# Designing a minibinder for lectoxin-Phi1

The target is lectoxin-Phi1, a C-type lectin from Philodryas olfersii.

Target sequence: DQHCPSGWFSHNVSCYKLINDWKTWDEAQRFCMDEQENGQLASINDVGESVKLSDEISKTWSIIDVWIGLRLSKRKSIWEWIDGSNVTQTRWEEGEPNNFLKKEFCVVLTSRSRYLKWNDKDCNRRHRFLCKF

Starting binder: SEKLKKARELFEKDPEAAYEFVKSQFPVFTDQELIELFEEVVDNVEKYGNPNITEDDLEFLKKFVEFLEKNQ

A model of the two together, with the target as the first chain:
């Protein structure tokens, strides 16, 4: 695993930090970009990464959902990771994404799934968030 | 979580002590942001359930939100 800055944990070549702050998706993305060079809201590209994140987030207040870097591209009408990586596997909660009012364009890891599954949310809602570089 | 359980146990004895503990865990949050955070948790649990949150925890969270609202 990569050696990460103090307060960040590693998985393979990436470093991650759960930010215990209360921000909209856009504010959270800006924070991640400002916090570290090449920082972004986290993508999740394989099951090992998913399990690692689940375990690490669960060590904190594990009742609170967490923003990740997945959002709906209005122009392409597809879900995209903000860091540019391909969405190859999805981990939606049952019945999701529903985008019920066409206002849920951003994605959280849900506490109820122990952060293993995704739910779409209004990007203007505030949540804790996960940074990755 | 151990921290949620600690907050609940403190609240049963001394709500101000629970408040101070929670504030220490979320130092950048205002009281209004804590209200929003815990209301979101309660709403999610009531709507979807959460195997990690007991009924005692849920009752605590509701009472803690009320406590925060009265201190505004």
């Amino acid at each position: 695993d990569q050696h990460c800055p103090s307060g960040w944990f590693s998985h393979n070549v990436s470093c991650y930090k759960l930010i215990n702050d209360w921000k909209t998706w856009d504010e959270a993305q800006r924070f991640c970009m400002d916090e570290q060079e090449n920082g972004q809201l986290a993508s999740i590209n394989d099951v090992g990464e998913s399990v690692k994140l689940s375990d690490e987030i669960s060590k904190t207040w594990s009742i609170i959902d967490v923003w990740i870097g997945l959002r709906l591209s209005k122009r392409k009408s597809i879900w995209e990771w903000i860091d540019g990586s391909n969405v190859t596997q999805t981990r939606w909660e049952e019945g999701e994404p529903n985008n019920f009012l066409k206002k849920e364009f951003c994605v959280v890891l849900t506490s109820r799934s122990r952060y293993l599954k995704w739910n779409d949310k209004d990007c203007n809602r505030r949540h804790r968030f996960l940074c990755k570089f | 979580s151990e921290k949620l359980k600690k907050a609940r146990e403190l609240f049963e004895k001394d709500p101000e002590a629970a408040y101070e503990f929670v504030k220490s865990q979320f130092p950048v949050f205002t009281d209004q942001e804590l209200i929003e955070l815990f209301e979101e948790v309660v709403d999610n649990v009531e709507k979807y359930g959460n195997p990690n949150i007991t009924e005692d925890d849920l009752e605590f969270l509701k009472k803690f939100v009320e406590f925060l609202e009265k201190n505004q």

All structures and binding outcomes here are computer predictions, not laboratory measurements.

## 1. What does K3F do in helix 1?

K3F is predicted to diminish binding sharply. The binder's K3 rests against target W61, and although phenylalanine might seem a natural partner for tryptophan, the edited binder cannot be placed reliably on the target. That leaves no contacts to explain the loss. The starting sequence remains the working design.

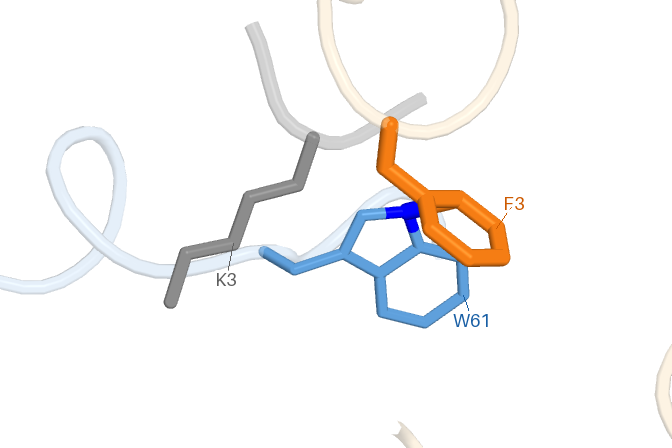
K3F beside target W61, with the old side chain in gray, the new one in orange and the target in blue. Dashes in these pictures mark polar contacts in a single prediction; the description keeps to bonds found in a majority of the models.

## 2. How does E36Y fare in helix 3?

E36Y comes out behind in the prediction. The binder's E36 lies against target W22 and hydrogen-bonds to it, whereas tyrosine finds no lasting contact. Binder E40 also loses its packing with target H127, though it escapes the like charge of target D65. Glutamate's value may lie in accepting a hydrogen bond from the tryptophan.

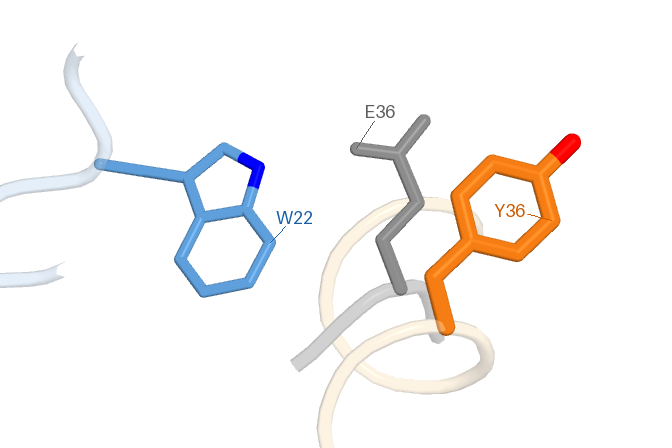
E36Y next to target W22.

## 3. What happens when N50L puts leucine in a loop?

With N50L, the candidate is predicted to bind more weakly. In the loop after helix 3, binder N50 hydrogen-bonds to target S111 and leans on target R112. Leucine still meets the arginine, but its nonpolar side chain cannot make the bond, which probably contributes to the decline.

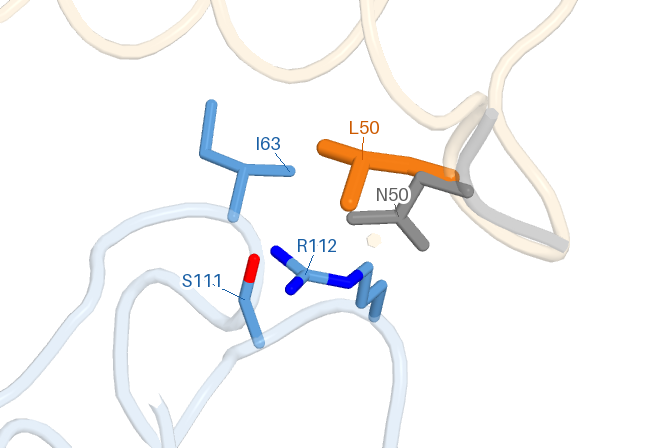
N50L among target I63, S111 and R112.

## 4. What comes of adding a charge with L4E?

The predicted effect of L4E is negative. In helix 1, binder L4 nestles against target W61 and I63. Glutamate keeps those contacts and adds hydrogen bonds to target S62 and the backbone of S62 and I63, while the binder's N-terminal end picks up target T60.

Elsewhere, binder F26 parts from target N20, and target W22 loses its packing with binder E33 and its bond to binder E36. Those losses, or the cost of a charge beside hydrophobic residues, may outweigh the new bonds.

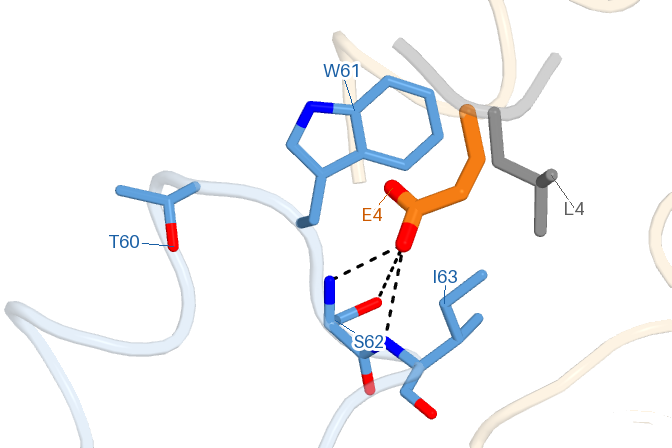
L4E alongside target T60, W61, S62 and I63.

## 5. How does E36F suit the neighboring tryptophan?

The E36F candidate is expected to be a weaker binder. Phenylalanine only grazes target W22, where glutamate offered both packing and a hydrogen bond. Binder N52 gains a bond to the backbone of target S111, but binder F26 loses touch with target N20. As with tyrosine, the ring seems a poor exchange for a polar contact.

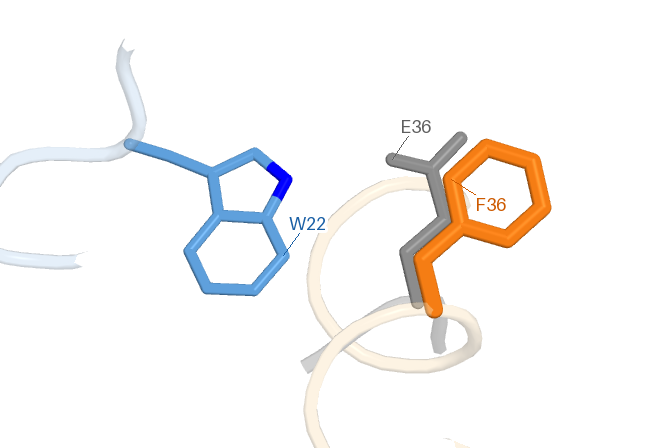
E36F and target W22.

## 6. What follows from N44Y in helix 3?

N44Y falls far behind the working design in the prediction. The binder's small, polar N44 hydrogen-bonds to target D65. With tyrosine, no dependable bound arrangement emerges. The ring may be too bulky for this spot, but there are no contacts to confirm that.

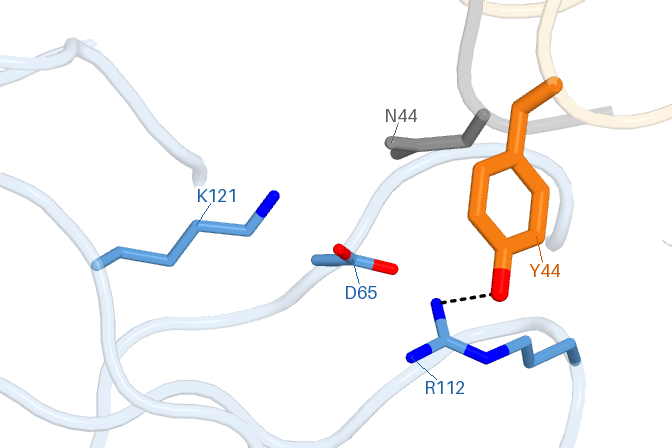
N44Y with target D65, R112 and K121.

## 7. Does I53M change anything?

I53M leaves predicted binding about the same. Isoleucine and methionine both reach from this binder loop to target I63, suggesting that the contact accepts either a branched or a straight hydrophobic chain. The working design keeps I53.

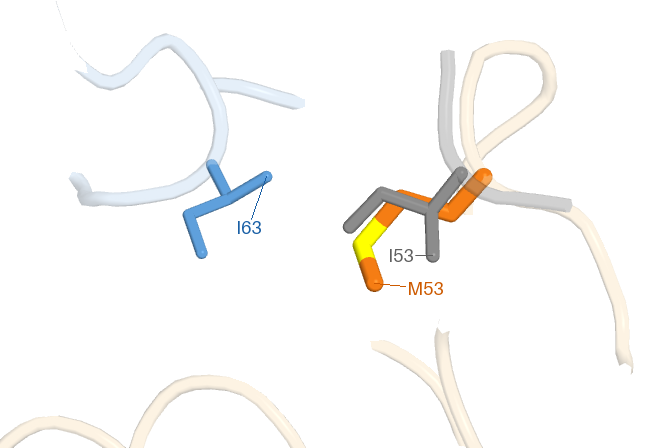
I53M beside target I63.

## 8. What is the effect of Q25V in helix 2?

Q25V is predicted to diminish binding. Like glutamine, valine sits against target W61 and makes a backbone hydrogen bond to target N20. Binder V22 even gains a contact with W61, so the contacts do not explain this result.

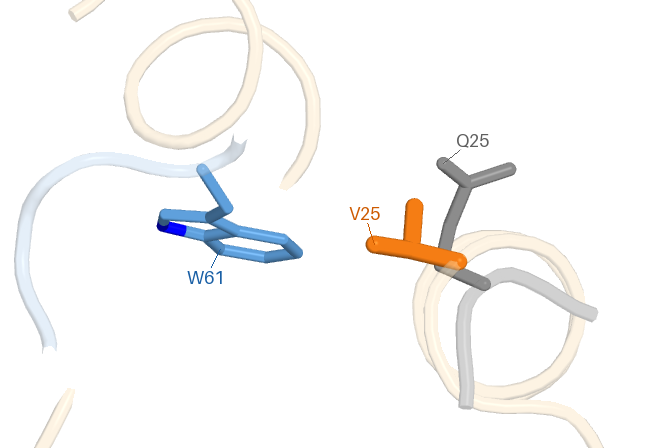
Q25V near target W61.

## 9. How does the loop take to N50H?

The N50H candidate is predicted to bind more tightly. Histidine preserves asparagine's hydrogen bond to target S111 and its packing with target R112, and it also settles against S111. A flat, polar ring plausibly supplies more contact surface without giving up the bond. N50H enters the working design.

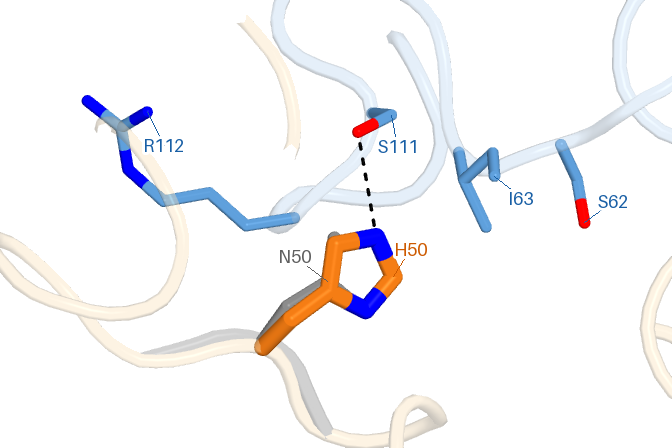
N50H with target S62, I63, S111 and R112.

## 10. What happens when L37K brings a charge to helix 3?

L37K has a strongly negative predicted effect. Binder L37 lies against target W22 and I64. Lysine retains both partners and hydrogen-bonds to the backbone of target R126, while binder F26 gains target W22 and binder L61 gains target I63.

However, binder E36 loses its hold on W22 entirely, and F26 separates from target N20. A charge in this hydrophobic patch is probably costly and may unsettle its neighbors.

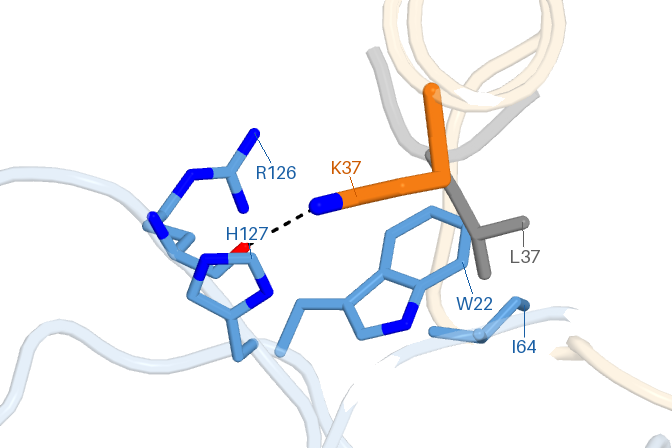
L37K among target W22, I64, R126 and H127.

## 11. Where does N44F leave the binder?

With N44F, the candidate is expected to be a much weaker binder. Phenylalanine cannot reproduce asparagine's hydrogen bond to target D65, and the modelled complex is too uncertain to interpret. Since tyrosine behaves similarly, the trouble is more likely the large ring or the missing amide than tyrosine's hydroxyl.

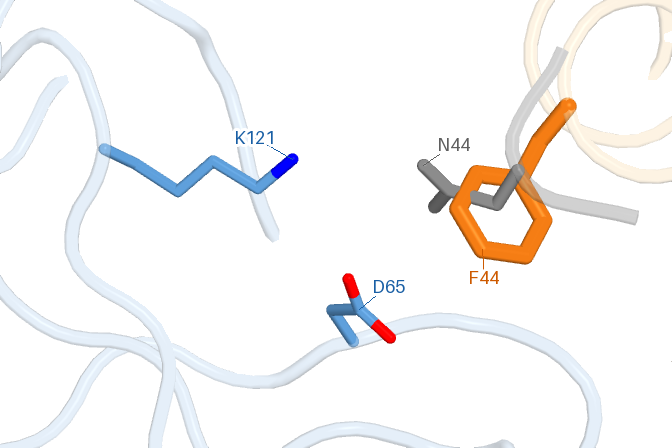
N44F near target D65 and K121.

## 12. What does trading a ring for leucine in F26L do?

F26L comes out behind in the prediction. From the loop after helix 2, binder F26 spans target N20, W61 and I64, while leucine holds no consistent contact. Binder L4 also loses target W61, binder Q25 loses its hydrogen bonds to N20 and W61, and binder E33 ends up near the like charge of target D21. The broad ring appears to steady this whole region.

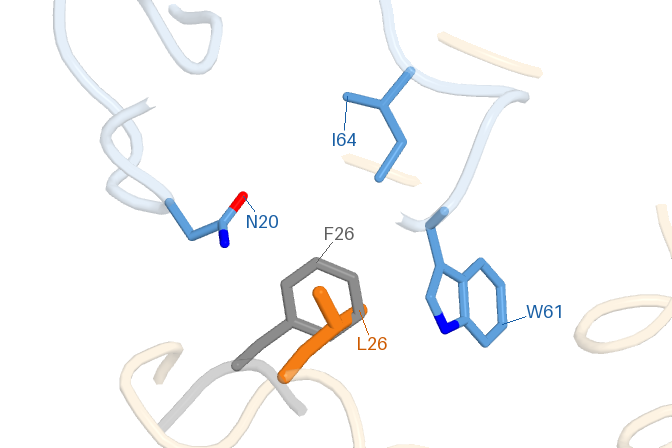
F26L with target N20, W61 and I64.

## 13. How does glutamine compare with histidine in H50Q?

The H50Q candidate is predicted to bind more weakly. Glutamine keeps the hydrogen bond to target S111 and the contact with target R112, and adds a bond to the R112 backbone. It lacks histidine's packing against S111, however, suggesting that shape matters here alongside hydrogen bonding. H50 stays.

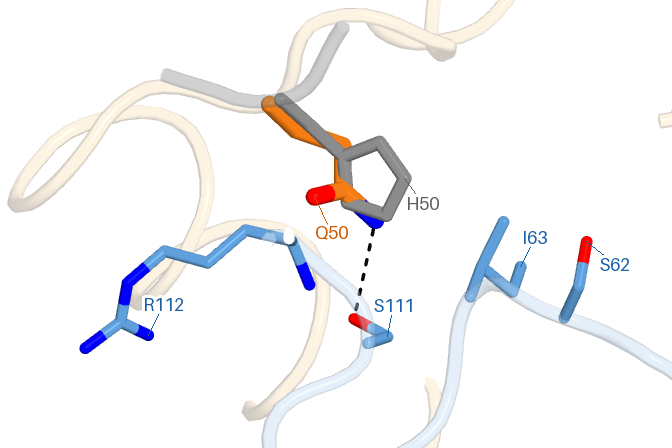
H50Q among target S62, I63, S111 and R112.

## 14. What does L37M make of the hydrophobic patch?

L37M is predicted to boost binding. Methionine touches target W22 and I64 just as leucine does, and binder E36 stops packing against W22 while keeping its hydrogen bond. These contacts do not account for the gain, though a flexible, uncharged chain may follow the surface more closely. L37M joins N50H in the working design.

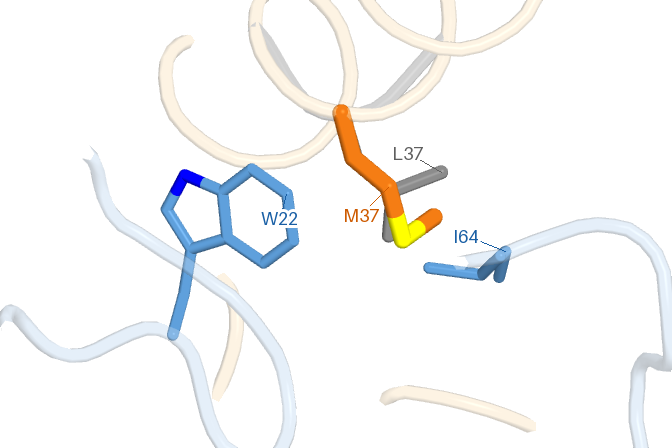
L37M beside target W22 and I64.

## 15. How does E36F fare next to methionine?

In this setting, the predicted effect of E36F is again negative. Binder E36 now contacts target W22 only through a hydrogen bond, and phenylalanine exchanges that for a glancing touch. This strengthens the inference that the bond is what makes glutamate useful here.

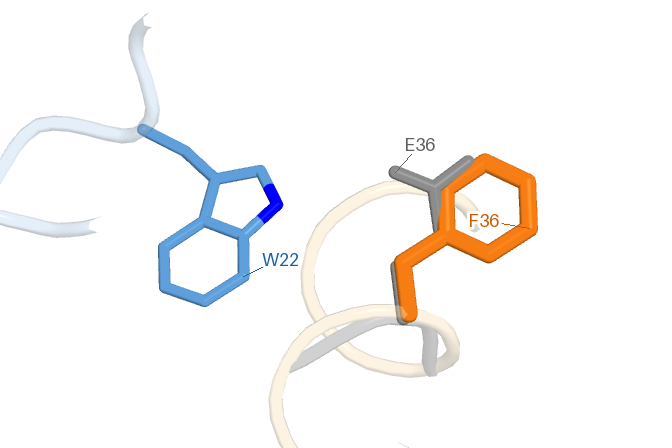
E36F shown with target W22.

## 16. What happens when P51W enlarges a loop residue?

P51W is predicted to diminish binding greatly. Binder P51 rests on target R112. Tryptophan keeps that contact, reaches target S62 and R114, and hydrogen-bonds to the backbone of target S111. Binder H50 and N52 also gain bonds to S62, while binder V22 loses target W61.

The added contacts make so large a drop hard to explain. One possibility is that proline's rigidity holds the loop in a useful shape.

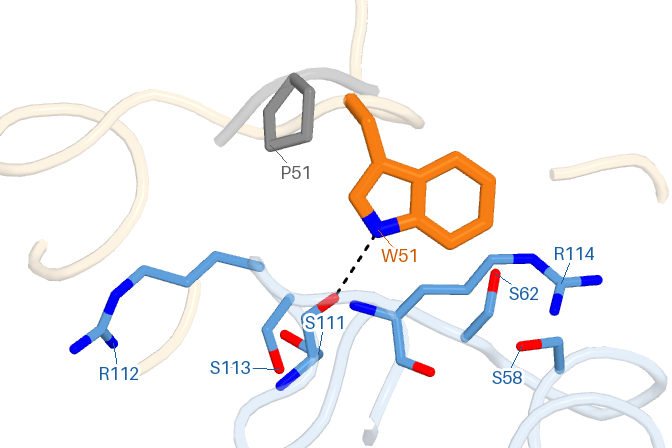
P51W with target S62, S111, R112 and R114.

## The resulting design

The best design overall carries L37M and N50H. It comes out far ahead of the starting binder in the prediction, and its interface is modelled with confidence.

Final binder: SEKLKKARELFEKDPEAAYEFVKSQFPVFTDQELIEMFEEVVDNVEKYGHPNITEDDLEFLKKFVEFLEKNQ

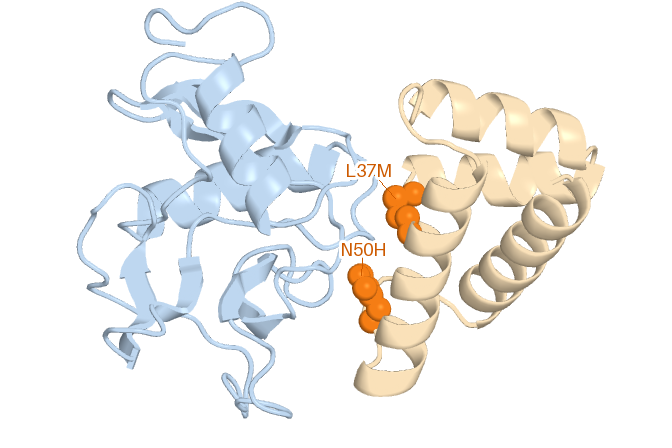
The whole final complex, with the target in pale blue, the binder in pale orange and the L37M and N50H side chains as orange spheres.

## What this target wants from a binder

The predictions favor hydrophobic cover for target W22, W61, I63 and I64, supplied by binder residues including L4, F26, F29, M37, F38, V41 and I53. Among the side chains tried, they prefer phenylalanine's ring at binder position 26, leucine at 4 and methionine at 37, while 53 accepts isoleucine or methionine. They also favor keeping binder K3 and Q25 against target W61.

Around that patch, the predictions favor well-matched polar groups: glutamate at binder position 36 to hydrogen-bond with target W22, and histidine at 50 to bond with target S111 while fitting against both S111 and R112. Proline is preferred next door at 51. Binder E40 forms salt bridges with target K121 and R125, although no candidate tests it. Asparagine is favored over aromatics at 44, even though its bond to target D65 is not seen in the final model.

The edits to avoid, by these predictions, are charges at binder positions 4 and 37 and large aromatic rings at 3, 36, 44 and 51. Extra contacts alone are a poor guide, since L4E, L37K, H50Q and P51W all form new hydrogen bonds and are all expected to bind more weakly.